The target is a toxin from Burkholderia.

Target sequence: MPAKVRVVRLTPLAETDLEEIWLYTFETWSIEQAERYVGELTAAFERLARGEWVGRPSRARDGYLRCLVGSHVVFFRETAHTLDVIRVLHQRMDVDRYL

Starting nanobody sequence: EVQLVESGGGLVQPGGSLTLSCAASGSTSRIRITAWYRQAPGKKRELVAGISRGGSTAYMDSVKGRFTISRDNAKNSVYLQMNSLRAEDTAVYYCAAAIFRLGVGIVKYWGQGTLVTVSS

Predicted starting complex, target first:
């Protein structure tokens, strides 16, 4: 078994963000695209947790990191053992209002 | 593990109405989206409508204004009210529960399906 660097955890708001992205993508494009895109977002969480991708500091809040995935920005924090996904917001959203 | 049981299908005339029900049991607190799919003979299964835990809804274009998805959390149930039914709505309707599983993506649990026939 590989050594685990961090376990991915989602806040309740981040879970709601993924639900809304799935529904929007389904209604706008297709179910196939919705499942592909949400899969890409969740795969990105795992890459961040393994250190394969590195987030940039976010000016919205001290201690938050950010990573662009597709049309959305993943906002997260890291502890020694976890990667905590705080929000997944469209890149054009006003982060001050939603964070 | 989630189990889903659909009910409410049947034969109805064009312009008629039916209400489909989907009762969920098992690990229902992990369900993020409950959706109705349908599959007509010779066609791909298509998503008809979905509802999130928070109550947000989405519909395929051809059913907007005619179908309404709703949920009753106390009964762990999701409903599809189908009005103004048309022959092209004839299909087996499936309830599905979607769970977001990290490392895998979206995992769906399916009911057995309920047949809706719209015919004069």
């Amino acid at each position: 078994m590989p050594a685990k660097v961090r376990v991915v955890r989602l806040t309740p708001l981040a879970e709601t963000d993924l639900e809304e992205i799935w529904l929007y993508t389904f209604e706008t494009w297709s179910i196939e695209q919705a499942e592909r895109y949400v899969g890409e977002l969740t795969a990105a969480f795992e890459r961040l947790a393994r250190g394969e991708w590195v987030g940039r500091p976010s000016r919205a809040r001290d201690g938050y990191l950010r990573c662009l995935v597709g049309s959305h920005v993943v906002f997260f924090r890291e502890t020694a053992h976890t990667l905590d996904v705080i929000r997944v917001l469209h890149q054009r959203m006003d982060v001050d209002r939603y964070l | 593990e989630v189990q889903l049981v659909e009910s409410g299908g049947g034969l109805v005339q064009p312009g008629g109405s039916l209400t489909l029900s989907c009762a969920a049991s098992g690990s229902t607190s992990r369900i993020r989206i409950t959706a109705w799919y349908r599959q007509a003979p010779g066609k791909k299964r298509e998503l008809v409508a979905g509802i999130s835990r928070g109550g947000s809804t989405a519909y395929m274009d051809s059913v907007k204004g005619r179908f309404t998805i709703s949920r009753d959390n106390a009964k762990n149930s999701v409903y599809l009210q189908m009005n103004s039914l048309r022959a092209e709505d004839t299909a087996v309707y499936y309830c599905a529960a979607a769970i977001f599983r990290l490392g895998v993506g979206i995992v769906k649990y399916w009911g057995q399906g309920t047949l809706v026939t719209v015919s004069s």

Every structure and every change in binding here is a computed prediction, unconfirmed by experiment.

## Design 1: G54->E

We begin with G54->E, numbering sequentially along each chain, and it is predicted to be harmful. This CDR2 glycine only grazes target E19, whereas the glutamate rests against target T16. Negative charge is probably unwelcome beside target E19 and E20, and the loop may also miss glycine's flexibility. The starting nanobody remains our baseline.

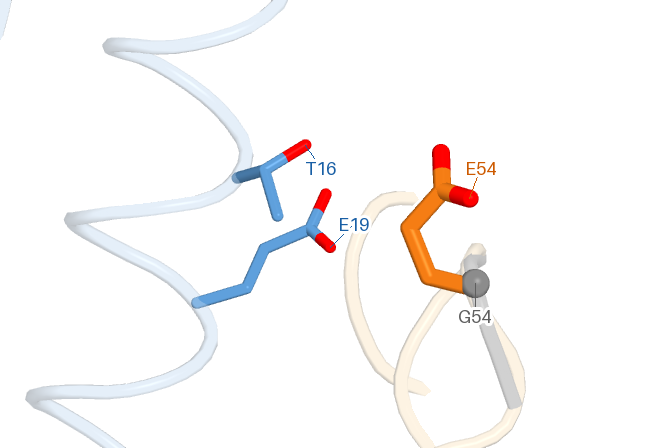
G54->E with target T16 and E19, showing the old side chain in gray, the new one in orange and target residues in blue. In every panel, a dashed line is a polar contact in that particular model; a bond that most other predictions lack is treated as absent in the text.

## Design 2: L102->I

With L102->I, in CDR3, the modelled interface improves. Leucine lies against target V8 and T42; isoleucine keeps V8 and trades T42 for F45 and E46. The two side chains are equal in size, so the gain plausibly comes from shape, with earlier branching suiting this partly hydrophobic patch. We carry I102 forward.

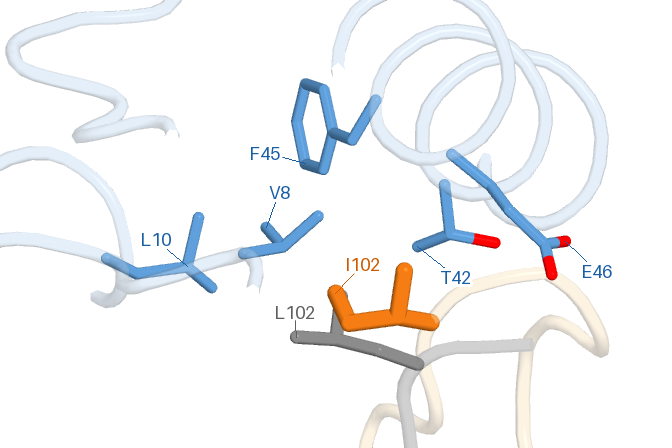
L102->I among target V8, L10, T42, F45 and E46.

## Design 3: R101->E

Next door, R101->E leaves predicted binding essentially unchanged. The arginine just brushes target T42, and the glutamate makes no lasting contact. When reversing a charge matters so little, we can infer that the side chain contributes little. The baseline keeps arginine.

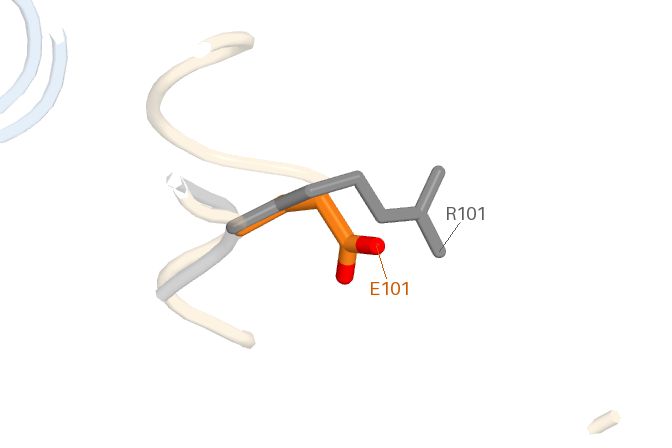
R101->E, with no target residue near enough to draw.

## Design 4: T57->I

For T57->I, in CDR2, the predicted effect is negative. Both residues merely skim target L23 and E27, so the contacts don't explain the loss. We stay with threonine.

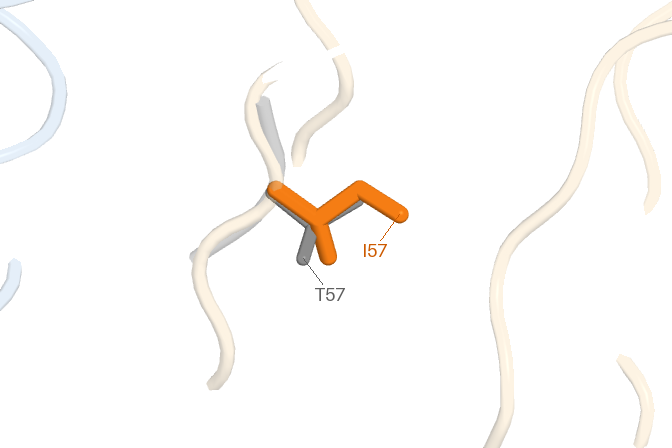
T57->I, with the target outside drawing range.

## Design 5: R53->A

Now R53->A, also in CDR2, reduces predicted binding. Contact with target E19 is marginal before and after, which offers no direct explanation. Perhaps arginine's positive charge attracts this acidic surface from a distance. The substitution is dropped.

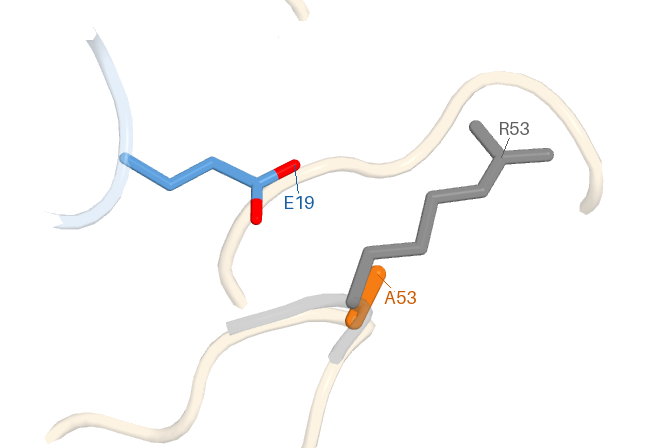
R53->A beside target E19.

## Design 6: G50->A

G50->A is predicted to be helpful. The CDR2 glycine hardly reaches target L23, but alanine sets its methyl group against target W22. Elsewhere, binder F100 gains contact with that same tryptophan, and binder I102 with target T42. The methyl probably fills a small gap and helps CDR3 settle. A50 joins I102 in the baseline.

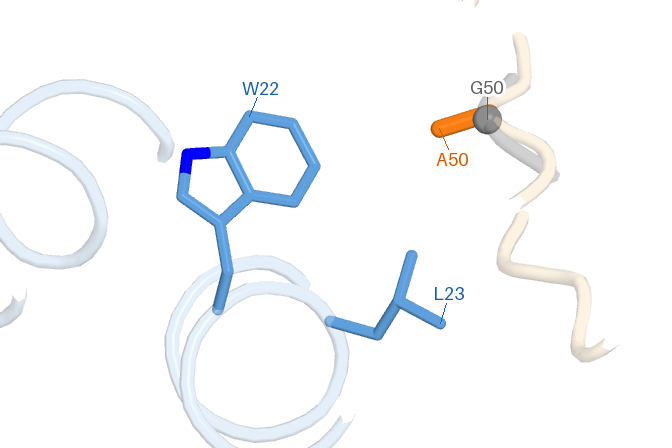
G50->A with target W22 and L23.

## Design 7: G105->V

With G105->V, in CDR3, the modelled interface deteriorates. Glycine sits lightly by target G39 and T42, while valine presses on target W22. Meanwhile, in the binder's CDR1, R32 loses its packing against target E15, and I33 against target E19 and W22. The added bulk seems to displace the binder, so we keep glycine.

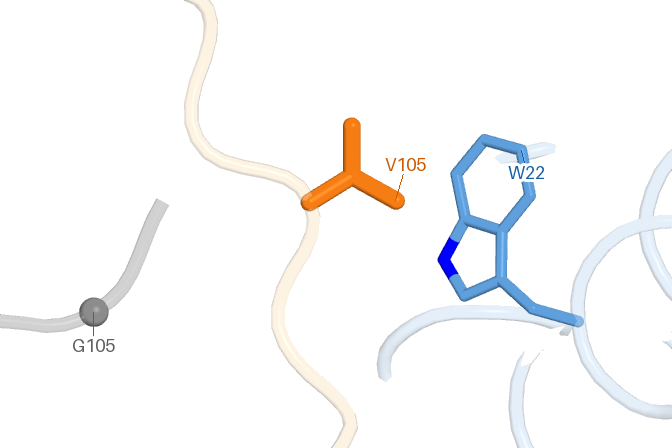
G105->V and target W22, with the old binder laid onto the new pose.

## Design 8: R53->Y

R53->Y is predicted to be harmful. Tyrosine, like arginine, only grazes target E19. Binder I102 picks up target L10, but binder I33 loses target L23. Both a small and a large neutral replacement have now fared worse, which suggests that the positive charge is useful. R53 stays.

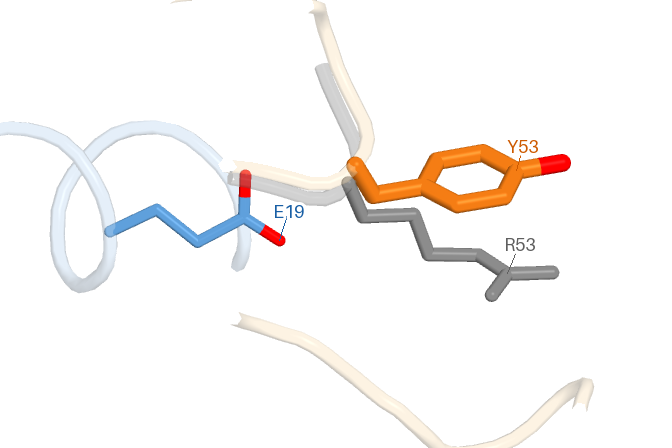
R53->Y next to target E19.

## Design 9: I106->R

The predicted effect of I106->R is strongly negative. This CDR3 isoleucine nestles against target E35 and V38, and arginine retains only E35. Binder A50, F100 and I102 also lose their contacts with target W22, V38 and T42, respectively. Despite the nearby glutamate, a long, charged side chain apparently disrupts the hydrophobic packing. The baseline stands.

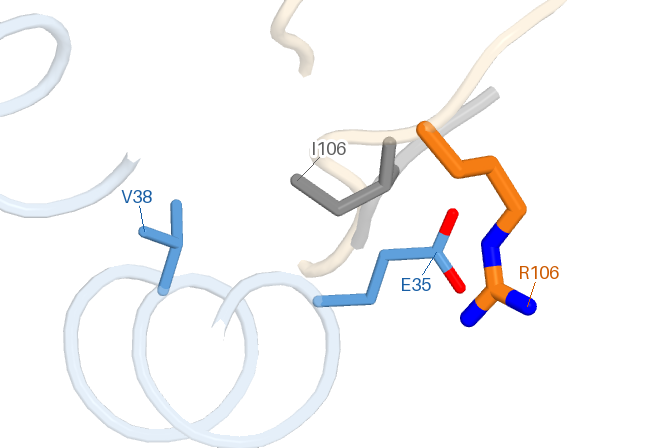
I106->R with target E35 and V38.

## Design 10: T28->I

Over in CDR1, T28->I is predicted to be harmless, though no help. Neither residue holds a contact with the target, so the extra hydrophobic surface presumably has nothing to cover. We retain threonine.

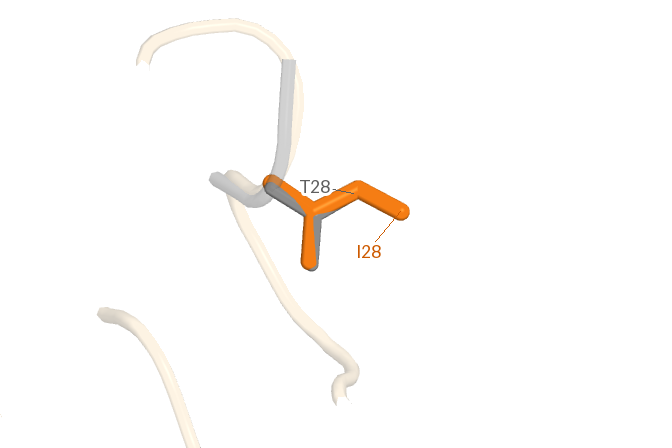
T28->I, with no target residue close enough to appear.

## Design 11: I106->V

Predicted binding is improved by I106->V. Valine meets target E35 and V38 just as isoleucine does, so the contacts alone don't tell us why. Given the arginine result, a reasonable inference is that this spot suits a compact hydrophobic residue. The baseline now carries A50, I102 and V106.

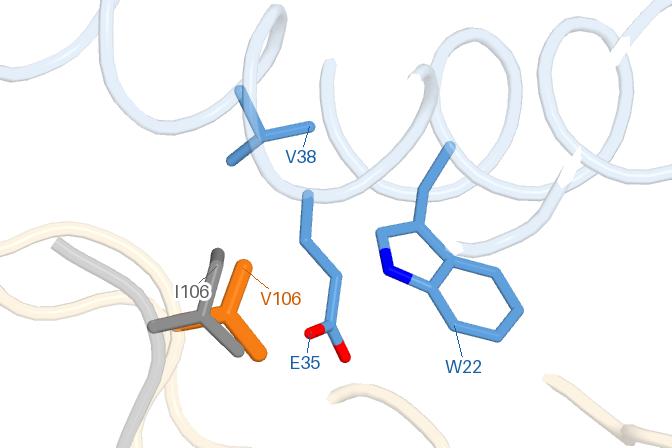
I106->V among target W22, E35 and V38.

## Design 12: Y59->N

For Y59->N, in CDR2, the predicted effect is neutral. Tyrosine has a backbone hydrogen bond to target E27, while asparagine makes only glancing contact with target F26 and E27. That bond appears dispensable here, but with nothing gained, we keep Y59.

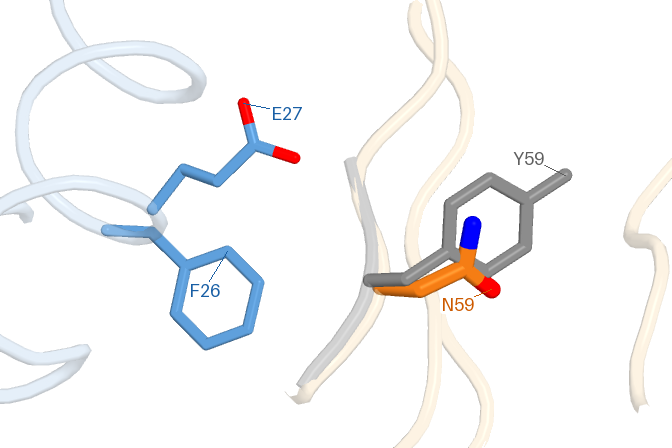
Y59->N alongside target F26 and E27.

## Design 13: R101->K

R101->K makes no real difference to predicted binding. Lysine preserves both the positive charge and the faint contact with target T42, so the target probably sees much the same surface. We don't adopt it.

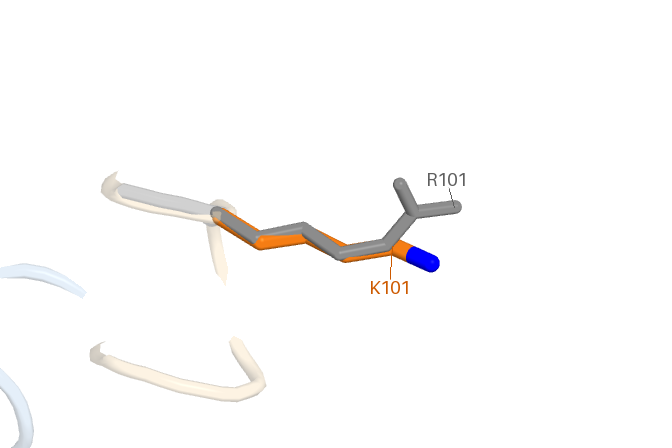
R101->K, with no target residue within drawing distance.

## Design 14: R101->L

R101->L is predicted to be harmless, without improving on the baseline. Leucine also just brushes target T42, and although binder I102 gains contact with target F45, no advantage follows. Positive, negative and hydrophobic residues all fare alike here, and arginine remains.

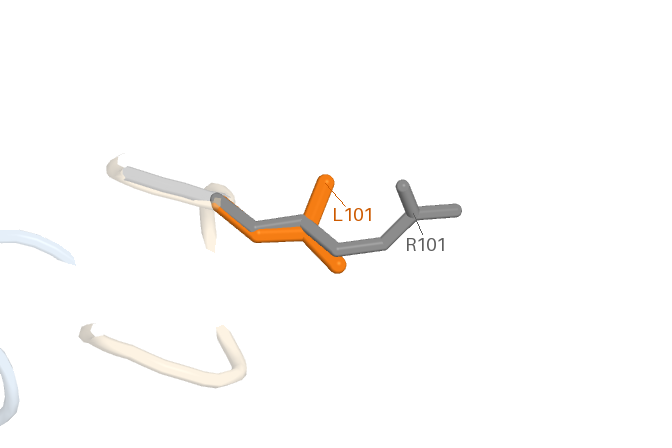
R101->L, with the target too distant to draw.

## Design 15: G105->L

With G105->L, predicted binding is sharply reduced. Leucine leans on target W22, in place of glycine's light touch on target G39 and T42. Binder F100 gains target E15, but CDR2 loosens: A50 leaves target W22, while S52's packing and G54's backbone hydrogen bond, both with target E19, disappear. As with valine, bulk seems to push the binder out of position. Glycine stays.

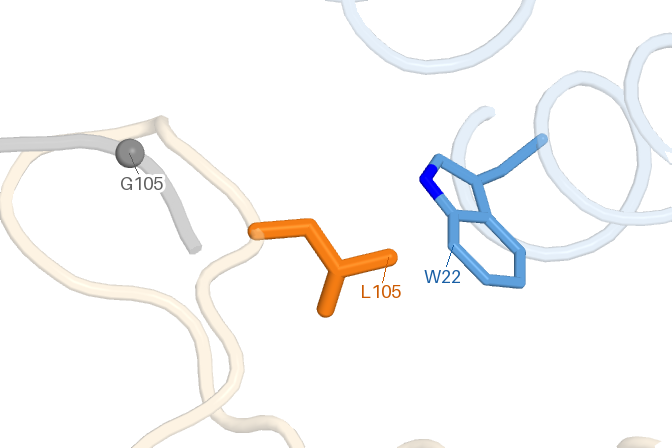
G105->L and target W22, with the old binder superimposed on the new pose.

## Design 16: T57->S

T57->S leaves predicted binding about where it was. Threonine skims target L23 and E27, and serine only L23. Since serine is tolerated and isoleucine is not, a small polar residue may suit this edge of the interface. The baseline keeps threonine.

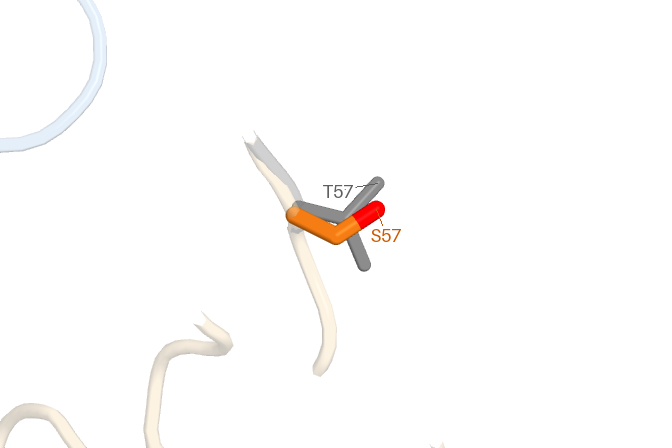
T57->S, with no target residue near enough to show.

## What this target wants

The best design overall combines G50->A + L102->I + I106->V. Its predicted binding is far better than that of the starting nanobody, and its interface is modelled with confidence.

Final sequence: EVQLVESGGGLVQPGGSLTLSCAASGSTSRIRITAWYRQAPGKKRELVAAISRGGSTAYMDSVKGRFTISRDNAKNSVYLQMNSLRAEDTAVYYCAAAIFRIGVGVVKYWGQGTLVTVSS

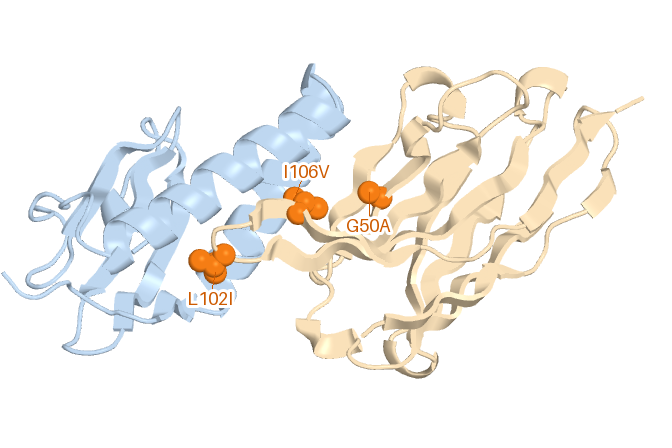
The whole final complex, with the target in pale blue, the binder in pale orange and side chains that differ from the start as orange spheres.

So what do the predictions favor? First, closely fitted hydrophobic side chains on a mostly helical surface. Binder I33, A50, F100 and framework L47 gather around target W22, and binder A58 covers target L23, F26 and E27. Alanine is preferred to glycine at binder position 50. In CDR3, the predictions favor a compact valine at 106, against target E35 and V38, and isoleucine at 102, which holds target V8 while its other contacts come and go.

Second, they favor polar partners for the surrounding glutamates. Binder R32 forms salt bridges with target E15 and E19, and binder K108 with target E35. Binder S56 hydrogen-bonds to target E20, and binder G54 has a backbone hydrogen bond to target E19. Nearby in the binder, arginine is preferred at 53 and threonine or serine at 57, while positions 28, 59 and 101 tolerate the substitutions tried.

Finally, the predictions argue against glutamate at binder position 54, isoleucine at 57 and neutral replacements at 53. Above all, they disfavor a long, charged residue at 106 and bulk at 105, where a new contact with target W22 comes at the expense of contacts in other loops.